The target was a DUF357 domain-containing protein.

Target sequence: MKLTEELNNEIEKHSIMMDKVFKNIRLLMKEKGFTEFYELALSYYKDSIHFRTKNMLVQSFEALIISWAYIDAGLKLDILELTDDSLKKYFTIE

Starting minibinder: SKLKKLEEFMKAADEFAKLLEELAKQGKDSDEEIKEKLEELKKAFEKNPNNGPAKKAFEIIVKLFEENGADAFNGGGFIGILAVLFTIFFFFKN

The two are predicted to dock like this:
Amino acid sequence: MKLTEELNNEIEKHSIMMDKVFKNIRLLMKEKGFTEFYELALSYYKDSIHFRTKNMLVQSFEALIISWAYIDAGLKLDILELTDDSLKKYFTIE
Amino acid sequence: SKLKKLEEFMKAADEFAKLLEELAKQGKDSDEEIKEKLEELKKAFEKNPNNGPAKKAFEIIVKLFEENGADAFNGGGFIGILAVLFTIFFFFKN
């Protein structure tokens, strides 16, 4: 499988997963810094979609994984909470 | 505080990205050090079965490194992915 095909497949799978994540996540801390962190994670996800429409697959994939990593960090720090337990398997949380 | 830890996480990710950029600029001279970093990540993924598509992202990067050495990372691209993966596992001691 060529790199571009592999990237498209992974971007598609990861985007579907992250769409579910952002629809089933709650910010537990309301101070401005935490709100900004959540919005940054969301903006990386939106950037990934935008990069994909421009066929910038490496940039799309990178933004998508950064978004995932920021959500994972927020979950580990108890700043964010998943409201759908079936999504926990996608993260490095206990 | 949780906000301070969050800021430290993002700073650590930036520091890893800068380290990887410096290694990539050294070309073949850095291949062994990069290989050692990738082996550290591989071990971290083996300890964390719940990691979503992050392991597949890592596998793509390893394949590119095996084919191209440090040149796989020249031109940007995958450095941001590696940086956040290191930060997720190293910063939180997973």

All structures and binding effects described here were computed, and none was measured experimentally.

## Variant 1

In P53L/G77H/F89M, the binder's old P53 had rested on target H14 and M17, G77 had grazed V58 and E62, and F89 had leaned on T92. The resulting binder was predicted to be about as tight as the starting design, which remained the parent sequence.

L53 kept both partners and added a backbone hydrogen bond to target H14. H77 reached V58, while M89 drew back from T92, so small gains and losses may have cancelled.

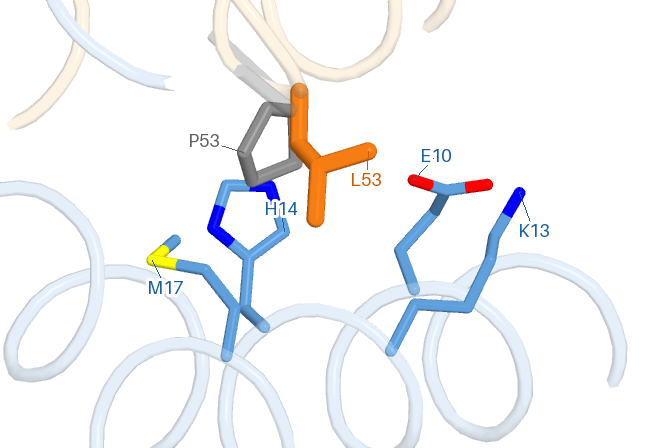
P53L beside target H14 and M17, with the old side chain gray, the new one orange and target residues blue. Each close-up shows one of several predicted models, with close polar atoms joined by dashes; a bond that most other predictions lack is treated as absent in the text.

## Variant 2

Before N51E/G75N/G77A, binder loop residue N51 only brushed target W68, K89, Y90 and T92, G75 had no stable partner, and G77 skimmed V58 and E62. Predicted binding went up, and this became the parent sequence.

E51 settled against target K89 and Y90, making a backbone hydrogen bond and a salt bridge with K89. With N75 and A77 hardly engaged, that charge pair is the likeliest explanation, though it was not isolated.

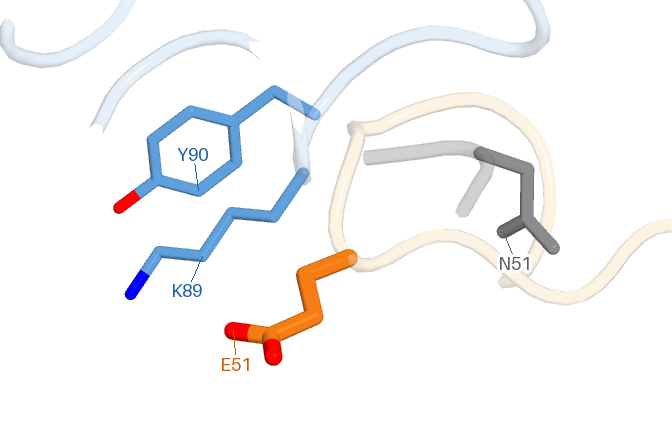
N51E with target K89 and Y90, the old binder laid onto the new pose.

## Variant 3

K5Y/P53E/K56R replaced binder K5, which lay on target L77; P53, nestled among H14, M17, I65 and W68; and K56, which touched E10 and formed a salt bridge with E6. With these swaps introduced, modelled binding weakened sharply.

The variant could not be placed reliably, so its contacts are unknown. Putting a carboxylate into proline's largely nonpolar niche is one plausible cause.

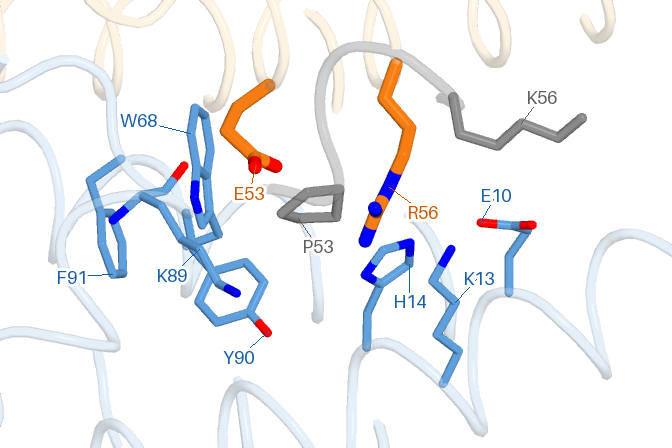
P53E and K56R near target E10, H14 and W68, the variant laid onto the earlier design's pose.

## Variant 4

K2N/F9Y/P53Q changed the same proline along with binder F9, which sat on target Y70 and A73, and K2, which touched M29, F34 and I79 and hydrogen-bonded to the L77 backbone. Predicted affinity fell far below that of the parent sequence.

Y9 gained a hydrogen bond to the target's A69 backbone and Q53 one to H14, but N2 left I79 and binder E51 lost its salt bridge. The new bonds may not have repaid the cost of burying polar groups.

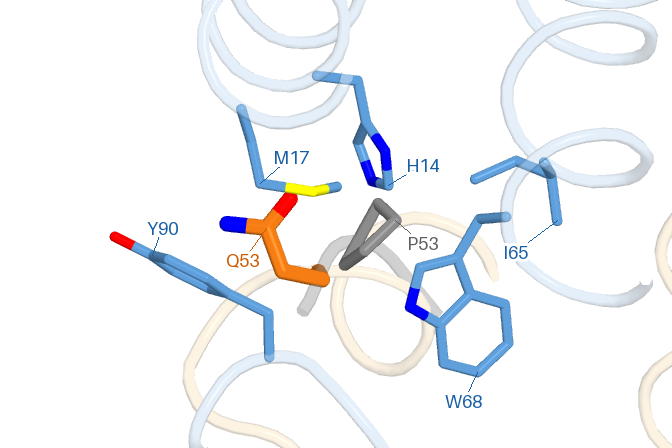
P53Q among target H14, M17, W68 and Y90.

## Variant 5

L6F/F9W/M10R altered binder helix 1, where L6 had contacted target F37, L77 and I79, F9 had met Y70 and A73, and M10 had spanned F37 and Y70. The prediction was a step back from the parent sequence.

F6 traded target I79 for Y70, W9 added A69, and R10 hydrogen-bonded to Y70 but left F37. Binder K56 also lost its salt bridge, suggesting that the extra bulk shifted the fit.

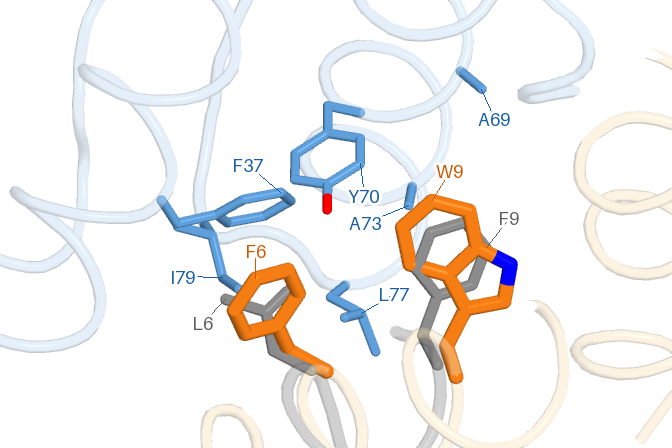
L6F and F9W with target F37, Y70, A73 and L77.

## Variant 6

L6I/F78Y/F89H involved binder L6, in the target's F37/L77/I79 patch, F78, on V58, and F89, just within reach of T92. This binder was computed to hold about as tightly as the parent sequence.

I6 exchanged target L77 for F34, Y78 stayed on V58, and H89 found no lasting partner. Conserving an aliphatic group at 6 and a ring at 78 apparently sufficed.

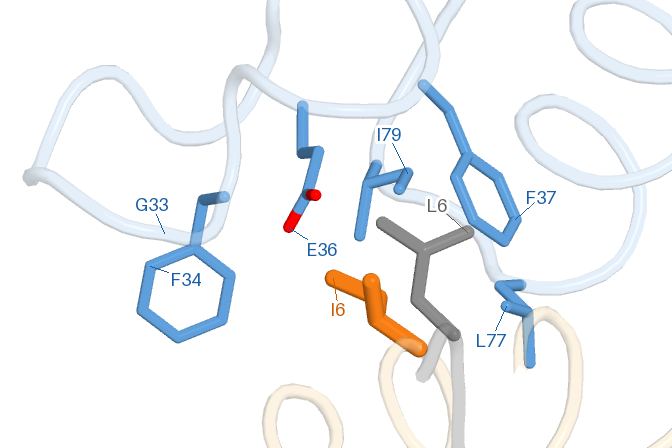
L6I with target F34, F37, L77 and I79.

## Variant 7

L6I/G52N/I81D combined the same leucine swap with changes at binder G52, loosely near target H14, W68, K89 and Y90, and I81, seated on F61, E62 and I65. Predicted binding dropped steeply.

D81 left that seat for target Y44 and I66, I6 held only F34 and I79, and N52 grazed K89. As L6I had been tolerated, suspicion falls on putting an acid beside hydrophobic residues and target E62, though losing the loop glycine may also have mattered.

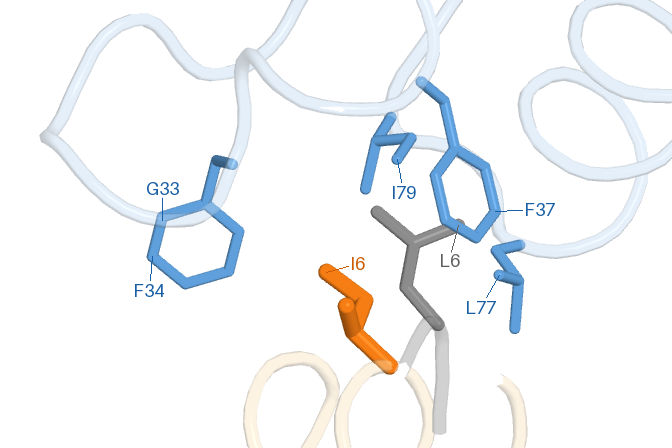
L6I near target F34, F37 and I79.

## Variant 8

K2E/L6A/F78L replaced binder K2 and L6, which both engaged target L77 and I79, and F78, the partner of V58. Once these swaps were in, modelled binding became much weaker.

E2 lost target I79 and the hydrogen bond to L77, A6 reached only F37, and L78 made no stable contact. Thinner hydrophobic packing in two places probably contributed.

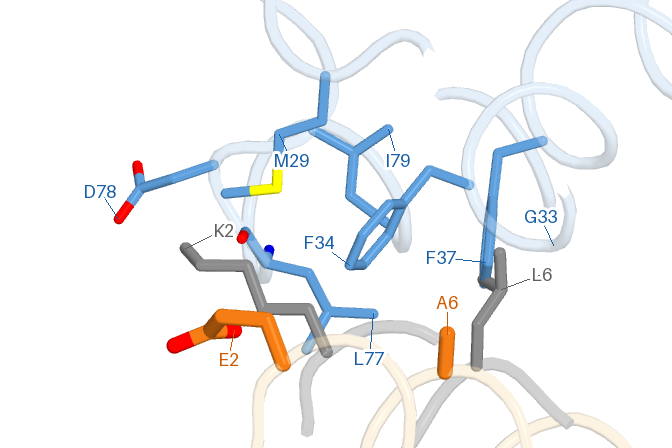
K2E and L6A with target M29, F34, F37, L77 and I79.

## Variant 9

Before E51K/A57M/F92M, binder E51 paired with target K89, A57 fitted against F61 and I65, and F92 covered A73, K76 and L77. Computed affinity decreased greatly relative to the parent sequence.

All three kept their neighbors, but K51 put like charges where the salt bridge had been. Binder I81 also lost target F61, perhaps crowded by the larger M57.

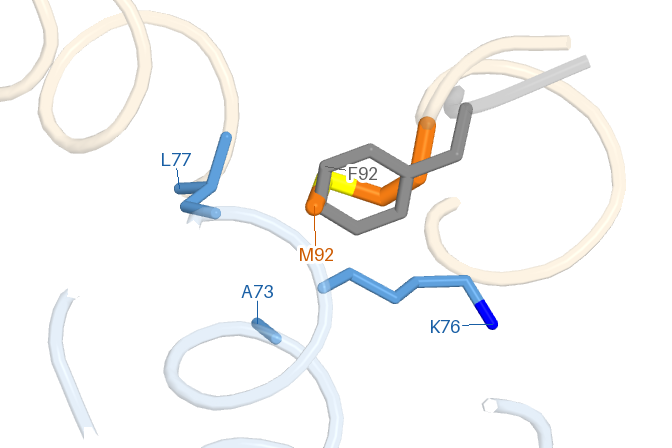
F92M against target A73, K76 and L77.

## Variant 10

K2Y/L6A/F78L again changed binder K2 and L6, beside target L77 and I79, and F78, on V58. The prediction was a large regression.

Y2 retained only target M29 and F34, A6 only F37, and L78 disengaged. The similar result with tyrosine or glutamate at position 2 points toward the shared L6A/F78L, although both variants also lacked the lysine.

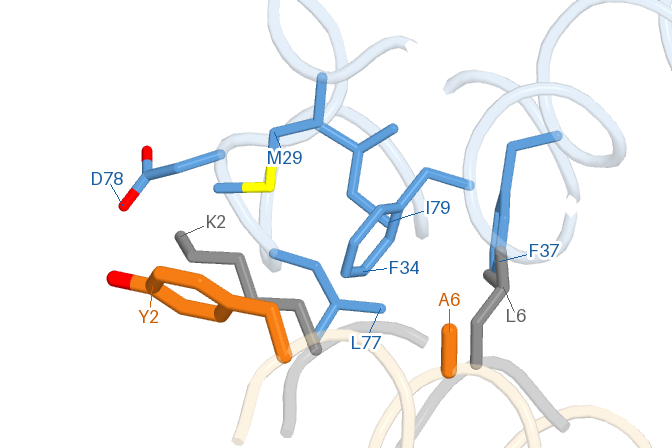
K2Y and L6A with target M29, F34, F37 and L77.

## Variant 11

In L3Q/K63E/L64Q, binder L3 had lain on target G33 and F34, K63 had brushed M1, and L64 had met the target's own L3. The resulting binder was predicted to be roughly as tight as the parent sequence.

The glutamines kept target F34 and L3, while binder E63 came near the like-charged target E6. These positions may be exposed enough to accept polar groups.

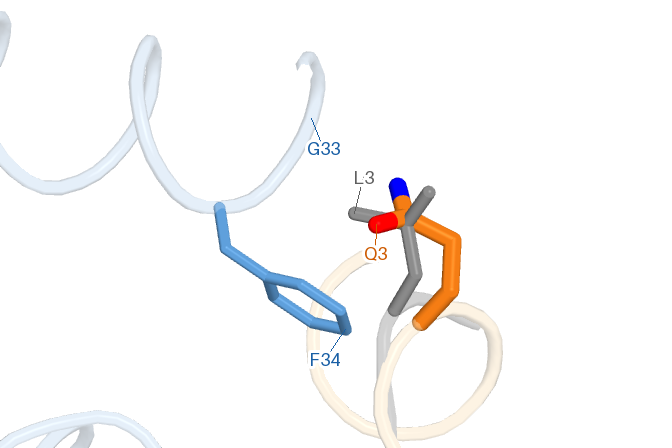
L3Q beside target G33 and F34.

## Variant 12

F16Q/A54G/G80T changed binder F16, which had no regular target contact, A54, on target W68, and G80, whose backbone hydrogen-bonded to E62. Predicted binding rose, making this the new parent sequence.

T80 hydrogen-bonded to target E62 and packed against it and I66, as its hydroxyl and methyl allow. Q16 stayed clear and G54 eased off W68. Threonine is the likeliest contributor, but binder G52 also gained a backbone hydrogen bond with target Y90.

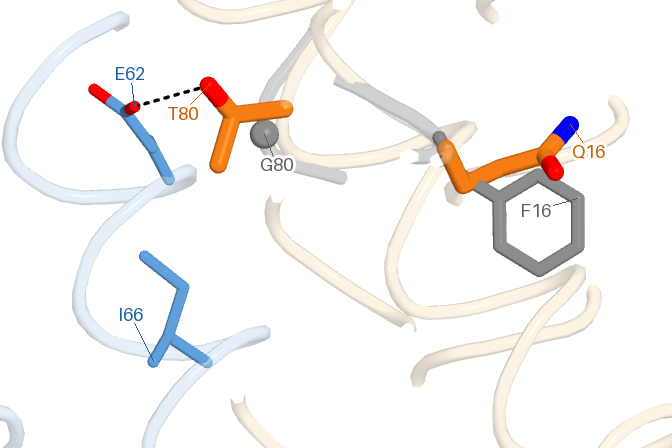
G80T and F16Q, with target E62 and I66.

## Variant 13

A17R/E36K/I88T altered two binder residues away from the interface, plus I88, which touched target W68, A69 and T92. With these swaps, modelled binding stayed about the same, and the parent sequence was retained.

R17 and K36 remained uninvolved, and T88 kept only the backbone hydrogen bond to target K76. The contacts do not explain why the lost packing cost so little.

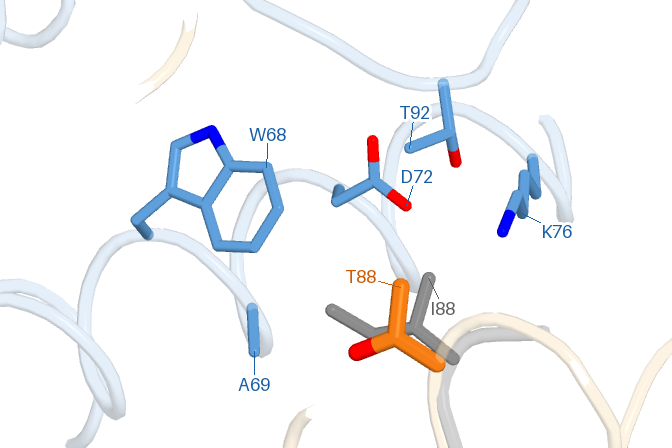
I88T near target W68, A69, K76 and T92.

## Variant 14

Before L6I/A77G/V84M, binder L6 occupied the target's F37/L77/I79 patch, A77 rested on E62, and V84 on A69. Predicted affinity decreased.

I6 again traded target L77 for F34, M84 added Y70, and binder G77 and T80 both lost packing against target E62. Given the earlier tolerance of L6I, the missing methyl or longer methionine seems more likely responsible.

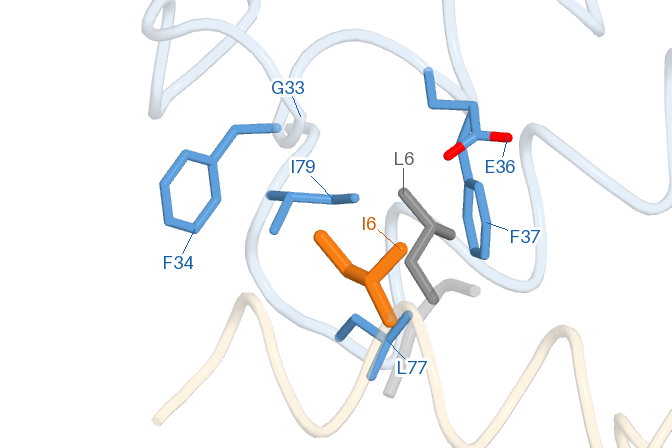
L6I among target F34, F37, L77 and I79.

## Variant 15

G54A/A77G/F78L replaced binder G54, at the edge of target W68, A77, on E62, and F78, on V58. The prediction fell far short of the parent sequence.

A54 regained target W68, but G77 and L78 made only glancing contacts. Every variant carrying F78L fared much worse, suggesting that leucine cannot replace the ring, although it was never swapped alone.

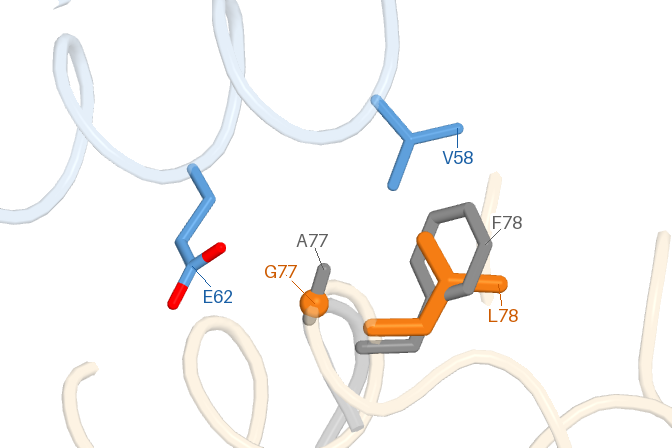
A77G and F78L beside target V58 and E62.

## Variant 16

L3F/E51D/I88A changed binder L3, on target G33 and F34, E51, paired with K89, and I88, against W68, A69 and T92. This was predicted to be a looser binder than the parent sequence.

F3 kept its neighbors, A88 lost its packing, and D51 lost the salt bridge. Since I88T had shed similar packing harmlessly, aspartate's shorter reach is the more plausible cause.

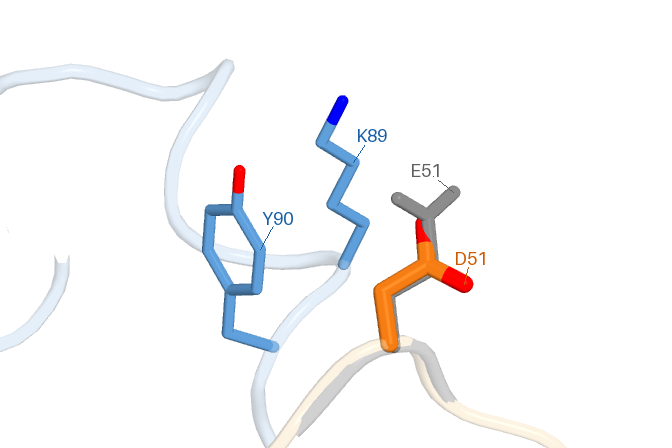
E51D beside target K89 and Y90.

## What the predictions favor

The best design overall was variant 12, which carried N51E/G75N/G77A together with F16Q/A54G/G80T.

Final sequence: SKLKKLEEFMKAADEQAKLLEELAKQGKDSDEEIKEKLEELKKAFEKNPNEGPGKKAFEIIVKLFEENGADAFNNGAFITILAVLFTIFFFFKN

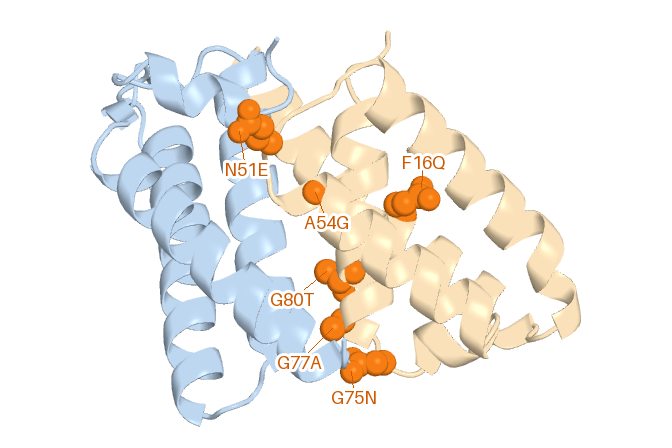
The final complex, with the target pale blue, the binder pale orange and side chains that differ from the start as orange spheres.

The predictions favor a hydrophobic interface with a few well-placed polar groups, though grouped swaps make each preference an inference. On binder helix 1, leucine or isoleucine at 6 suits the patch around target F37 and I79, with F9 and M10 covering Y70. On helix 5, they favor an aromatic ring at 78 for target V58, a hydrophobic residue at 81 for F61 and I65, and alanine at 77 with threonine at 80 around E62. Binder position 51 is best as glutamate, long enough to pair with target K89, and 53 as a nonpolar residue such as proline or leucine.

Binder positions 3, 63, 64, 88 and 89 tolerated polar swaps. The predictions argue against alanine at 6, collective extra bulk at 6, 9 and 10, a shortened or reversed charge at 51, polar residues at 53 or 81, and leucine at 78.